A methionine in a surface loop marks the binding site on this target, an archaeal thioredoxin-like fold domain-containing protein. Beside it lie an acidic helix and a short strand. The binder was a nanobody, numbered here sequentially along its chain, as is the target. All structures and effects described were computed from predicted interfaces, not measured.

Target sequence: MKIEVFHSDPPCKKCQKSSEIAKKVAEEFEDITVEDFGPNDGRFDELGIMMTPTTVIEEQILKQGGVPREEEVRKAIQKFKGD

Starting nanobody: EVQLVESGGGLVQAGDSLRLSCTASGRTISNSIMAWFRQAPGKEREFVSVIRLRRGRTDYADSVRGRFSISADSAKNTVYLQMNSLKPEDTAVYYCAVRFLDSSGRSKFNEDNIHWGQGTQVTVSS

Co-folded model of the target and the binder:
């Protein structure tokens, strides 16, 4: 399972917090990878990113233009794992 | 020079449907990303839906997934948001936004290059 965090260049404080939350919550589960993407990456265009930070789980936007809550990330992981 | 005009908002009852339109002028949207955001009083602007016109890829916020549908008519330079099974929680000003891609379908992302409409009010009474 992959979590993607899209950030400004340089990463803003909200961007850093979003990445931190995703990594922290991902440690509660097995087989979760968290990747960070900067604005030069074509993945921004592919996923339709319009604001930063944006958090994406399994190719679905979880939160765009803000920091997700830990519980929001946890519930999204559980949804995709079928728990 | 690029202008976005939203329309189709109004006052409706819970369970009703509405169709919002966003028409662009000044530039064709055929190679763009267009999105809907909304802002309720006292809340931050939140993502609703996005479409990448060239490839037709769409996505939705979880709160509207299965109820809202985004589509486009490139010949009319217009993007639509079909809103079904409306709830009082959907009450907000709805904003259309566009980000243009280069001829290869790539661009460096920059929030300052996003064009926003003025918004259209949707009010859903219980």
């Amino acid at each position: 399972m992959k979590i993607e965090v899209f950030h400004s260049d340089p990463p803003c404080k909200k961007c850093q917090k979003s990445s931190e939350i995703a990594k922290k919550v991902a440690e509660e589960f097995e087989d979760i990878t968290v990747e960070d993407f900067g604005p030069n990456d074509g993945r921004f265009d592919e996923l339709g990113i319009m604001m930063t930070p944006t958090t994406v789980i399994e190719e679905q936007i979880l939160k765009q233009g803000g920091v997700p809550r830990e519980e929001e990330v946890r519930k999204a992981i559980q949804k995709f794992k079928g728990d | 020079e690029v202008q976005l005009v939203e329309s189709g908002g109004g006052l409706v009852q819970a369970g009703d449907s509405l169709r919002l339109s966003c028409t662009a002028s000044g530039r064709t949207i055929s190679n763009s990303i267009m999105a809907w955001f909304r802002q309720a009083p006292g809340k931050e602007r939140e993502f609703v839906s996005v479409i990448r016109l060239r490839r037709g890829r769409t996505d939705y916020a979880d709160s509207v997934r299965g109820r809202f549908s985004i589509s486009a008519d490139s010949a009319k330079n217009t993007v639509y948001l079909q809103m079904n099974s409306l709830k009082p929680e959907d009450t907000a000003v709805y904003y259309c936004a566009v980000r243009f891609l280069d001829s290869s379908g790539r661009s460096k992302f920059n929030e300052d290059n996003i064009h926003w409409g003025q918004g259209t009010q949707v009010t859903v009474s219980s």

That methionine, target M50, began among binder residues I33, A35, F37, R99, F109 and I114. The starting nanobody served as the first lead, and every mutation was made in the binder.

In round 1, the verdict on V50→Y + D59→V in CDR2 + G105→R in CDR3 was greatly reduced predicted binding. The tyrosine reached the backbone of target E46 and L47, but valine gave up the aspartate's hydrogen bond to the backbone of target I61, and the arginine found no steady partner. The lost bond may have outweighed the new ones.

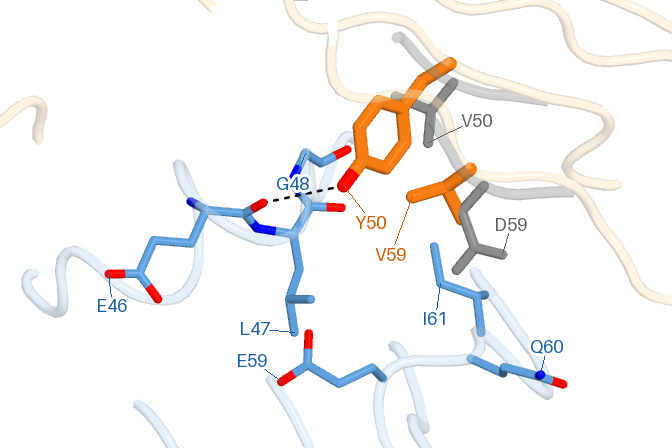
V50→Y and D59→V near target E46, L47 and I61, with old side chains gray, new ones orange and target residues blue. In every panel, a dashed line is a polar contact in that particular model; the description keeps to bonds found in a majority of the models.

Round 2 brought D59→G + L101→P, the latter in CDR3. The binder's modelled hold became looser. Proline still rested against target D45, as leucine had, but glycine abandoned target Q60 and I61. A new salt bridge from binder K108 to target D9 evidently did not compensate.

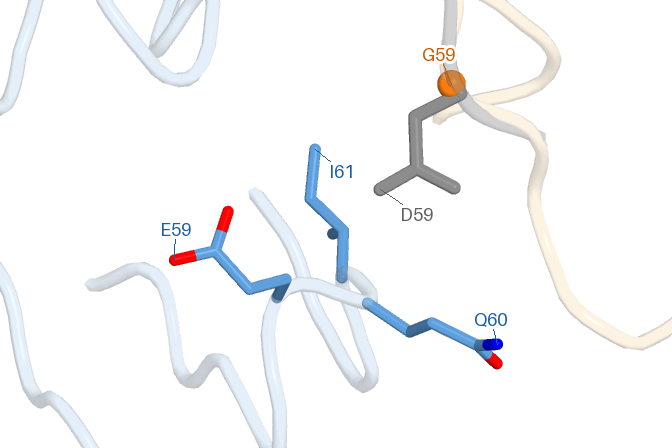
D59→G beside target E59, Q60 and I61.

Round 3 examined R52→W in CDR2, which diminished predicted binding. Arginine had lain against target D45, whereas tryptophan hydrogen-bonded to the backbone of target D45 and E46. However, binder I33, V50 and D59 each lost packing, suggesting that the large ring made room for itself at its neighbors' expense.

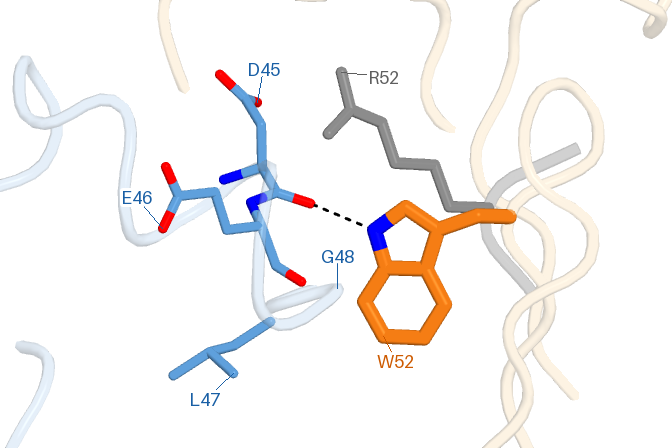
R52→W with target D45 through G48.

The verdict on R99→Y, in CDR3, was reduced predicted binding in round 4. The arginine had formed a salt bridge with target D45 and hydrogen bonds to the backbone of target F44 and I49. Tyrosine kept only the packing on target M50. It probably could not replace a positively charged group able to donate hydrogen bonds in several directions.

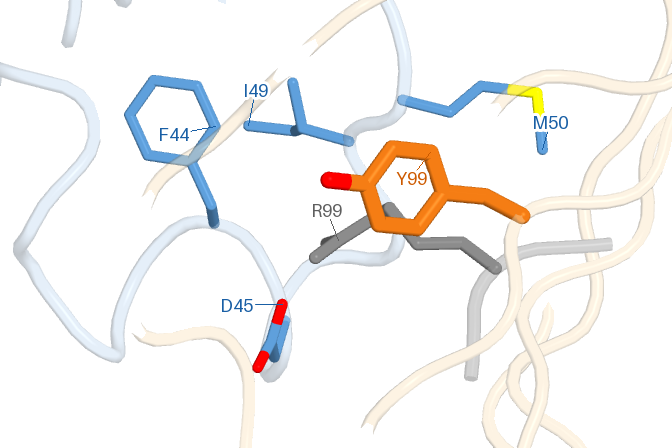
R99→Y among target F44, D45, I49 and M50.

Round 5 combined V50→R with the CDR3 mutations K108→R + I114→T, and the computed hold was far looser. The original residues had touched target G48, N40 and M50, respectively. The variant could not be placed reliably on the target, so its contacts offered no explanation.

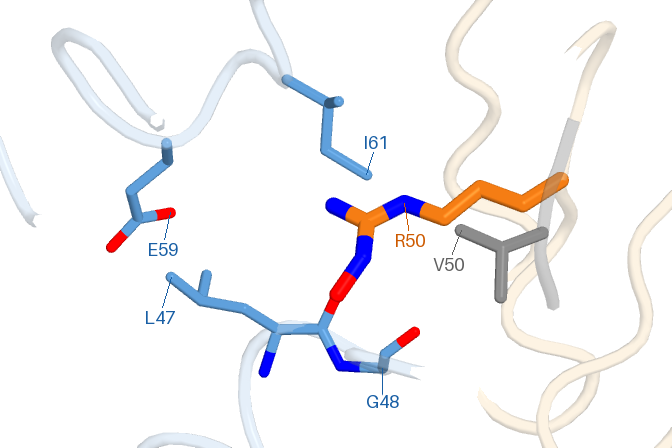
V50→R near target L47, G48, E59 and I61.

Round 6 tested A35→I in CDR1, and binding was predicted to weaken. Isoleucine touched target M50, as alanine had, but binder F37 lost that methionine, F109 lost target M51, and R99 lost its bond to target F44. The extra bulk seemed to crowd a space that the methionine already filled.

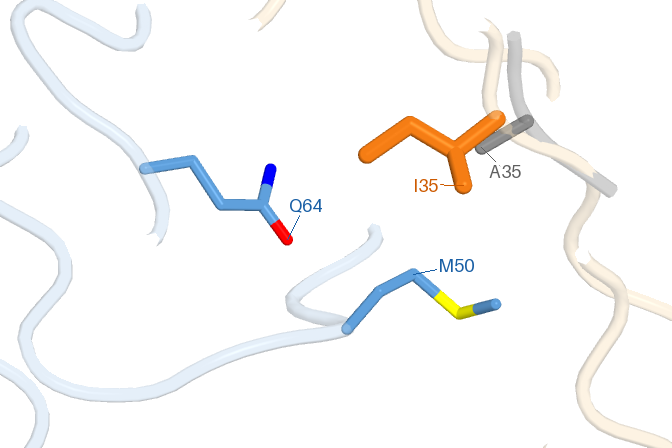
A35→I with target M50 and Q64.

For M34→A in CDR1 + V50→N, the verdict of round 7 was improved predicted binding. Neither side chain at 34 held a steady contact. At 50, valine had merely packed on target G48, while the compact amide of asparagine hydrogen-bonded to the backbone of target L47 and G48. Binder R65 also gained a bond to target Q60. Asparagine was a plausible cause, though it was not tested alone. This pair became the current lead.

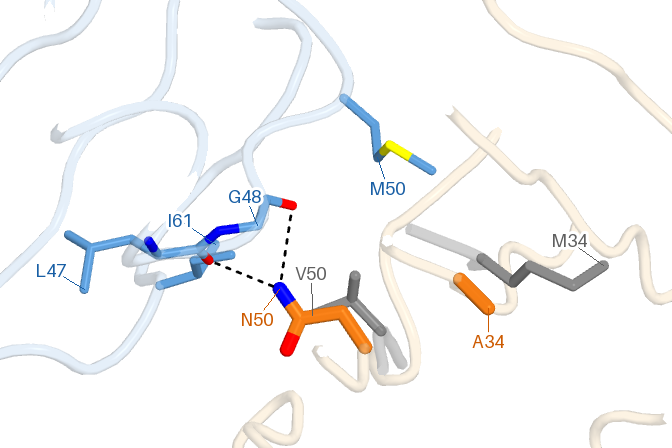
V50→N and M34→A near target L47, G48, M50 and I61.

In round 8 the change was R52→T, and the modelled hold grew tighter. Arginine now only grazed target D45 and E46, and threonine made similarly light contact, while binder K108 recovered its packing on target N40. These contacts explained little, although shedding a long, underused side chain may have eased the fit. Threonine was carried forward.

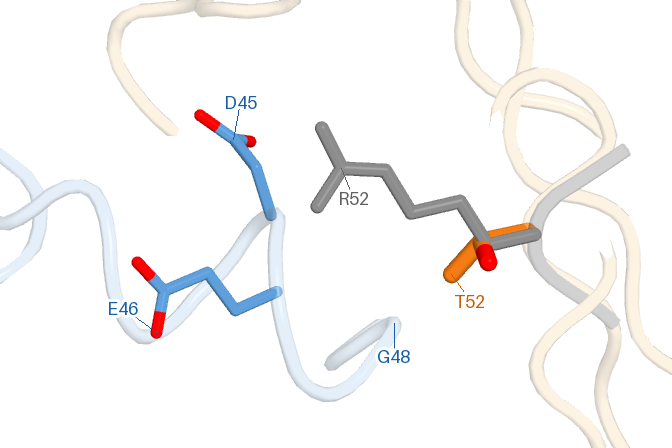
R52→T beside target D45, E46 and G48.

Round 9 examined S107→R + K108→R + I114→V, all in CDR3, which enhanced predicted binding. R107 replaced serine's hydrogen bonds to target D45 with a salt bridge. Where lysine had only touched target N40, R108 hydrogen-bonded to it, packed on target P39 and paired with target D9. Valine kept isoleucine's contact with target M50. Positive charge suits such an acidic surface, but no single mutation could be credited. All three entered the current lead.

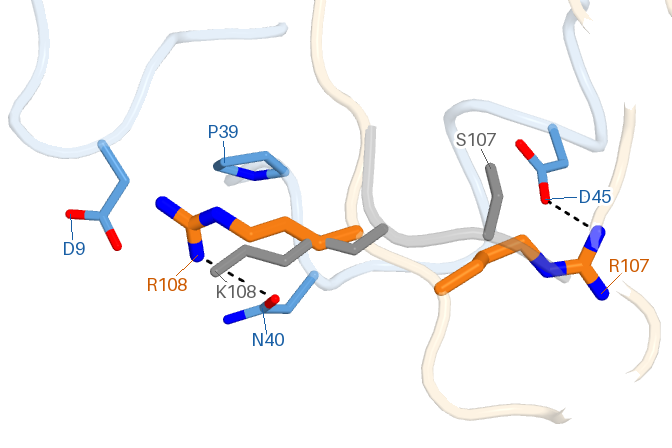
K108→R and S107→R with target D9, P39, N40 and D45.

The verdict on A35→L + R107→G in round 10 was sharply reduced predicted binding. Glycine traded the salt bridge with target D45 for a backbone hydrogen bond. Leucine touched target M50, but binder F37 and V114 no longer did, which echoed the apparent crowding in round 6.

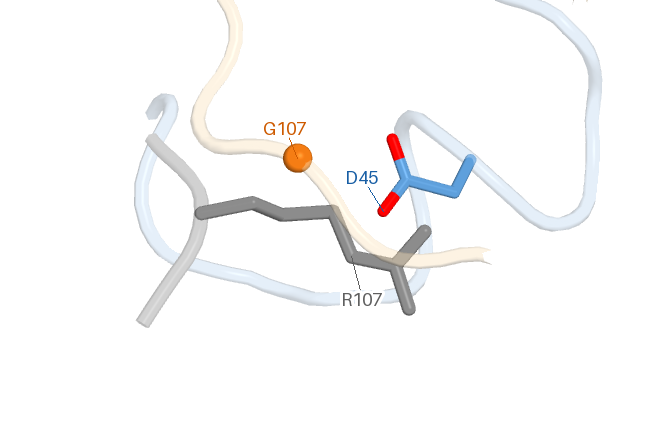
R107→G beside target D45.

Round 11 paired A35→I + T52→L, leaving the computed hold much looser. Leucine packed on target E46 and G48, which threonine had only brushed. With isoleucine against target M50, binder F37 and V114 again lost the methionine. Since A35→I had been unfavorable alone, it probably accounted for part of the decline.

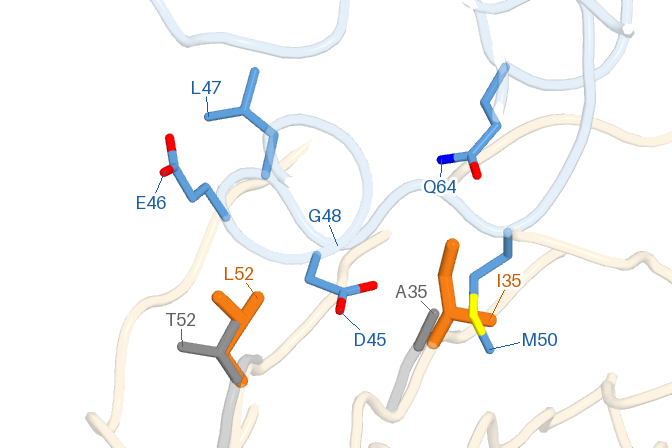
T52→L and A35→I near target E46, G48 and M50.

Round 12 examined T52→H, and predicted binding was essentially unaffected. Histidine only skimmed target D45, making little more use of the helix than threonine had. The position appeared to tolerate some variety, and the current lead kept its threonine.

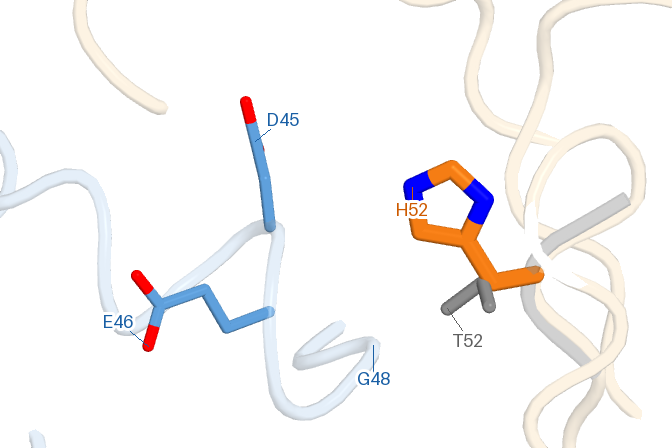
T52→H with target D45, E46 and G48.

In round 13, the verdict on A34→E + R99→A + F109→L was greatly reduced predicted binding. Residue 34 stayed marginal, and alanine erased the polar network of R99. In CDR3, F109 had spanned target P39, F44 and M50 and made a backbone hydrogen bond to P39, whereas leucine retained only packing on the proline. Polar and hydrophobic anchoring thus appeared to give way together.

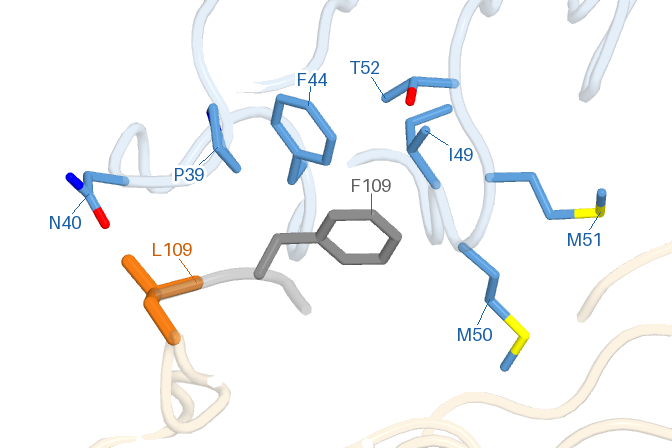
F109→L near target P39, F44 and M50.

Round 14 introduced R57→E in CDR2 + D59→S + F109→S. The modelled hold was far looser. R57 had packed on target L47 and bonded to the backbone of target E59, but glutamate scarcely reached target E46, where like charges may repel. Neither serine kept a steady contact, so both CDR2 and CDR3 lost attachments.

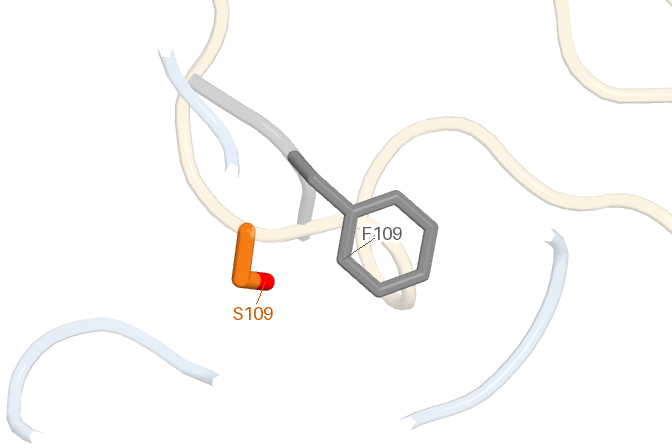
F109→S, with the old binder laid onto the new pose and no target residue close enough to be drawn.

Round 15 examined T28→D in CDR1 + T52→N + R108→A, which left predicted binding about the same. Residue 28 had no steady contact in either form. Asparagine gained a bond to the backbone of target D45, while alanine lost the salt bridge to target D9 and kept only packing on target N40. Either these effects offset each other or R108 contributed less than its contacts implied. The current lead stood.

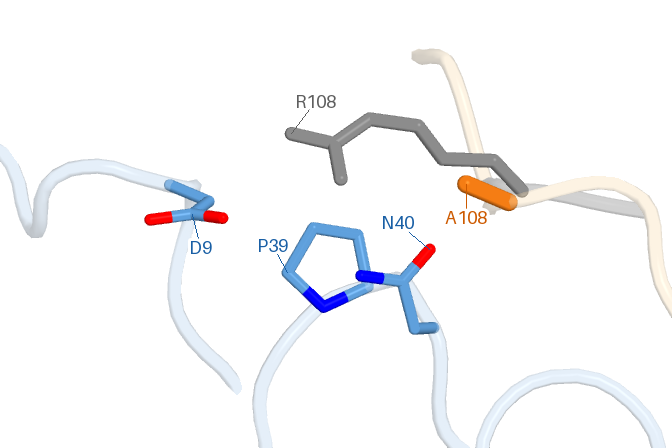
R108→A with target D9, P39 and N40.

For D59→F + L101→H + R108→F, round 16 returned a verdict of reduced predicted binding. F59 packed on target L47 in place of the aspartate's bond to target I61, and binder R57 exchanged its earlier contacts for a salt bridge with target E59. H101 hardly met target D45, and F108 touched only target N40. Aromatic packing seemed a poor substitute for the contacts surrendered.

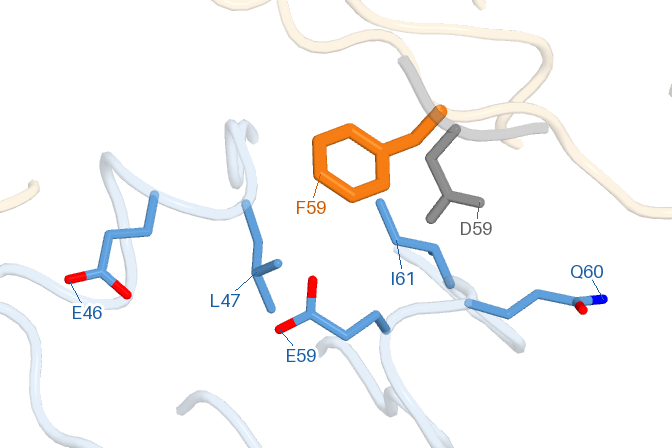
D59→F near target L47, E59, Q60 and I61.

The change in round 17 was N50→H + D59→G, and the computed hold loosened greatly. Histidine packed on target I61 but lacked asparagine's bonds to target L47 and G48, while glycine again left the target strand. CDR2 had lost much of its grip on the target backbone, the likely reason for the decline.

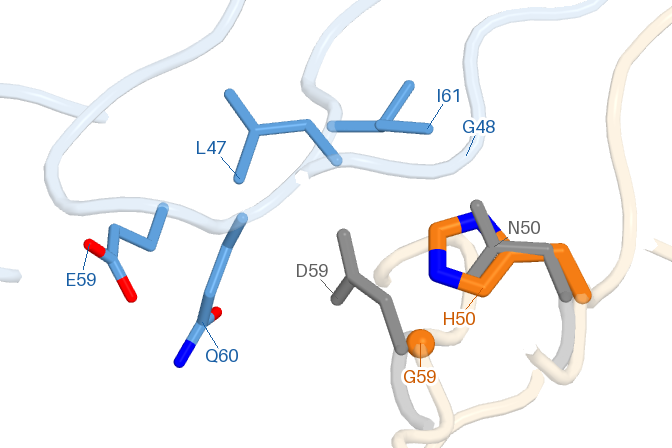
N50→H and D59→G with target L47, G48, Q60 and I61.

Round 18 examined A34→V + R99→G + F109→W, which strongly diminished predicted binding. Valine, like alanine, only grazed target M50. Tryptophan packed on target F44, I49 and M50 but lost the contacts with target P39, and glycine removed the polar bonds of R99. Given round 4, the missing arginine probably mattered, so tryptophan could not be judged separately.

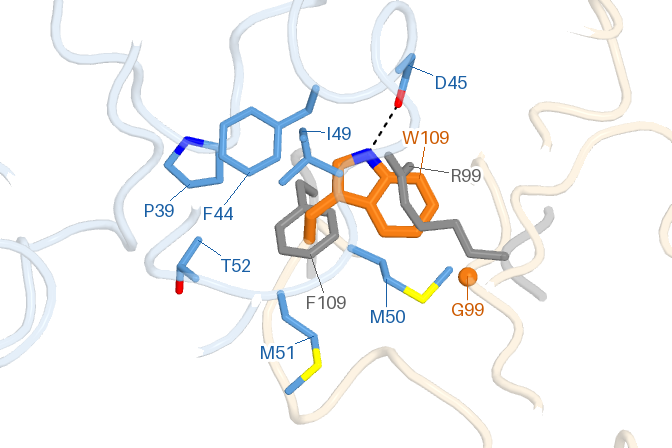
F109→W and R99→G among target P39, F44, D45, I49 and M50.

In round 19, the verdict on R107→S + R108→V was roughly unchanged predicted binding. Serine restored hydrogen bonds to target D45 in place of the salt bridge, and valine lost target D9 and only brushed target P39 and N40. These salt bridges therefore seemed dispensable, perhaps because water competes well for such charges. The variant was not adopted.

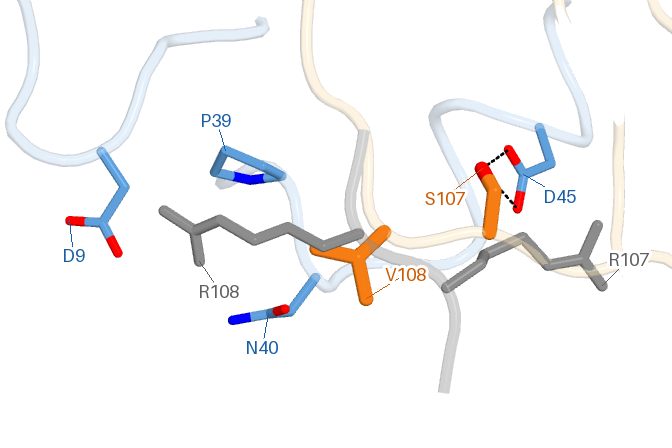
R107→S and R108→V near target D9, P39, N40 and D45.

The best design overall was the lead from round 9, carrying M34→A + V50→N + R52→T + S107→R + K108→R + I114→V. Its modelled interface was confident, and it was predicted to bind far better than the starting nanobody.

Final nanobody: EVQLVESGGGLVQAGDSLRLSCTASGRTISNSIAAWFRQAPGKEREFVSNITLRRGRTDYADSVRGRFSISADSAKNTVYLQMNSLKPEDTAVYYCAVRFLDSSGRRRFNEDNVHWGQGTQVTVSS

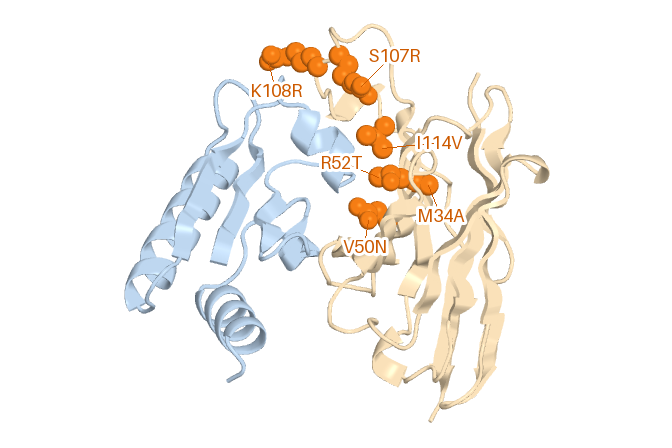
The final complex, with the target pale blue, the binder pale orange and side chains that differ from the start as orange spheres.

The predictions favored a close fit around target M50, with a small alanine at binder position 35 leaving room for F37 and V114. They favored arginine at 99, to engage target D45 and the nearby backbone, and phenylalanine at 109, against target P39, F44 and M50. In CDR2 they favored compact polar side chains that bond to the target backbone: asparagine at 50 and aspartate at 59. The evidence for positions 50, 59 and 109 came only from combined mutations.

Binder position 52 did well with threonine or histidine, and 107 and 108 accepted uncharged residues. The changes to avoid, on these predictions, were added bulk at 35, large side chains at 50, tryptophan at 52, and loss of the side chains that anchored 59, 99 and 109.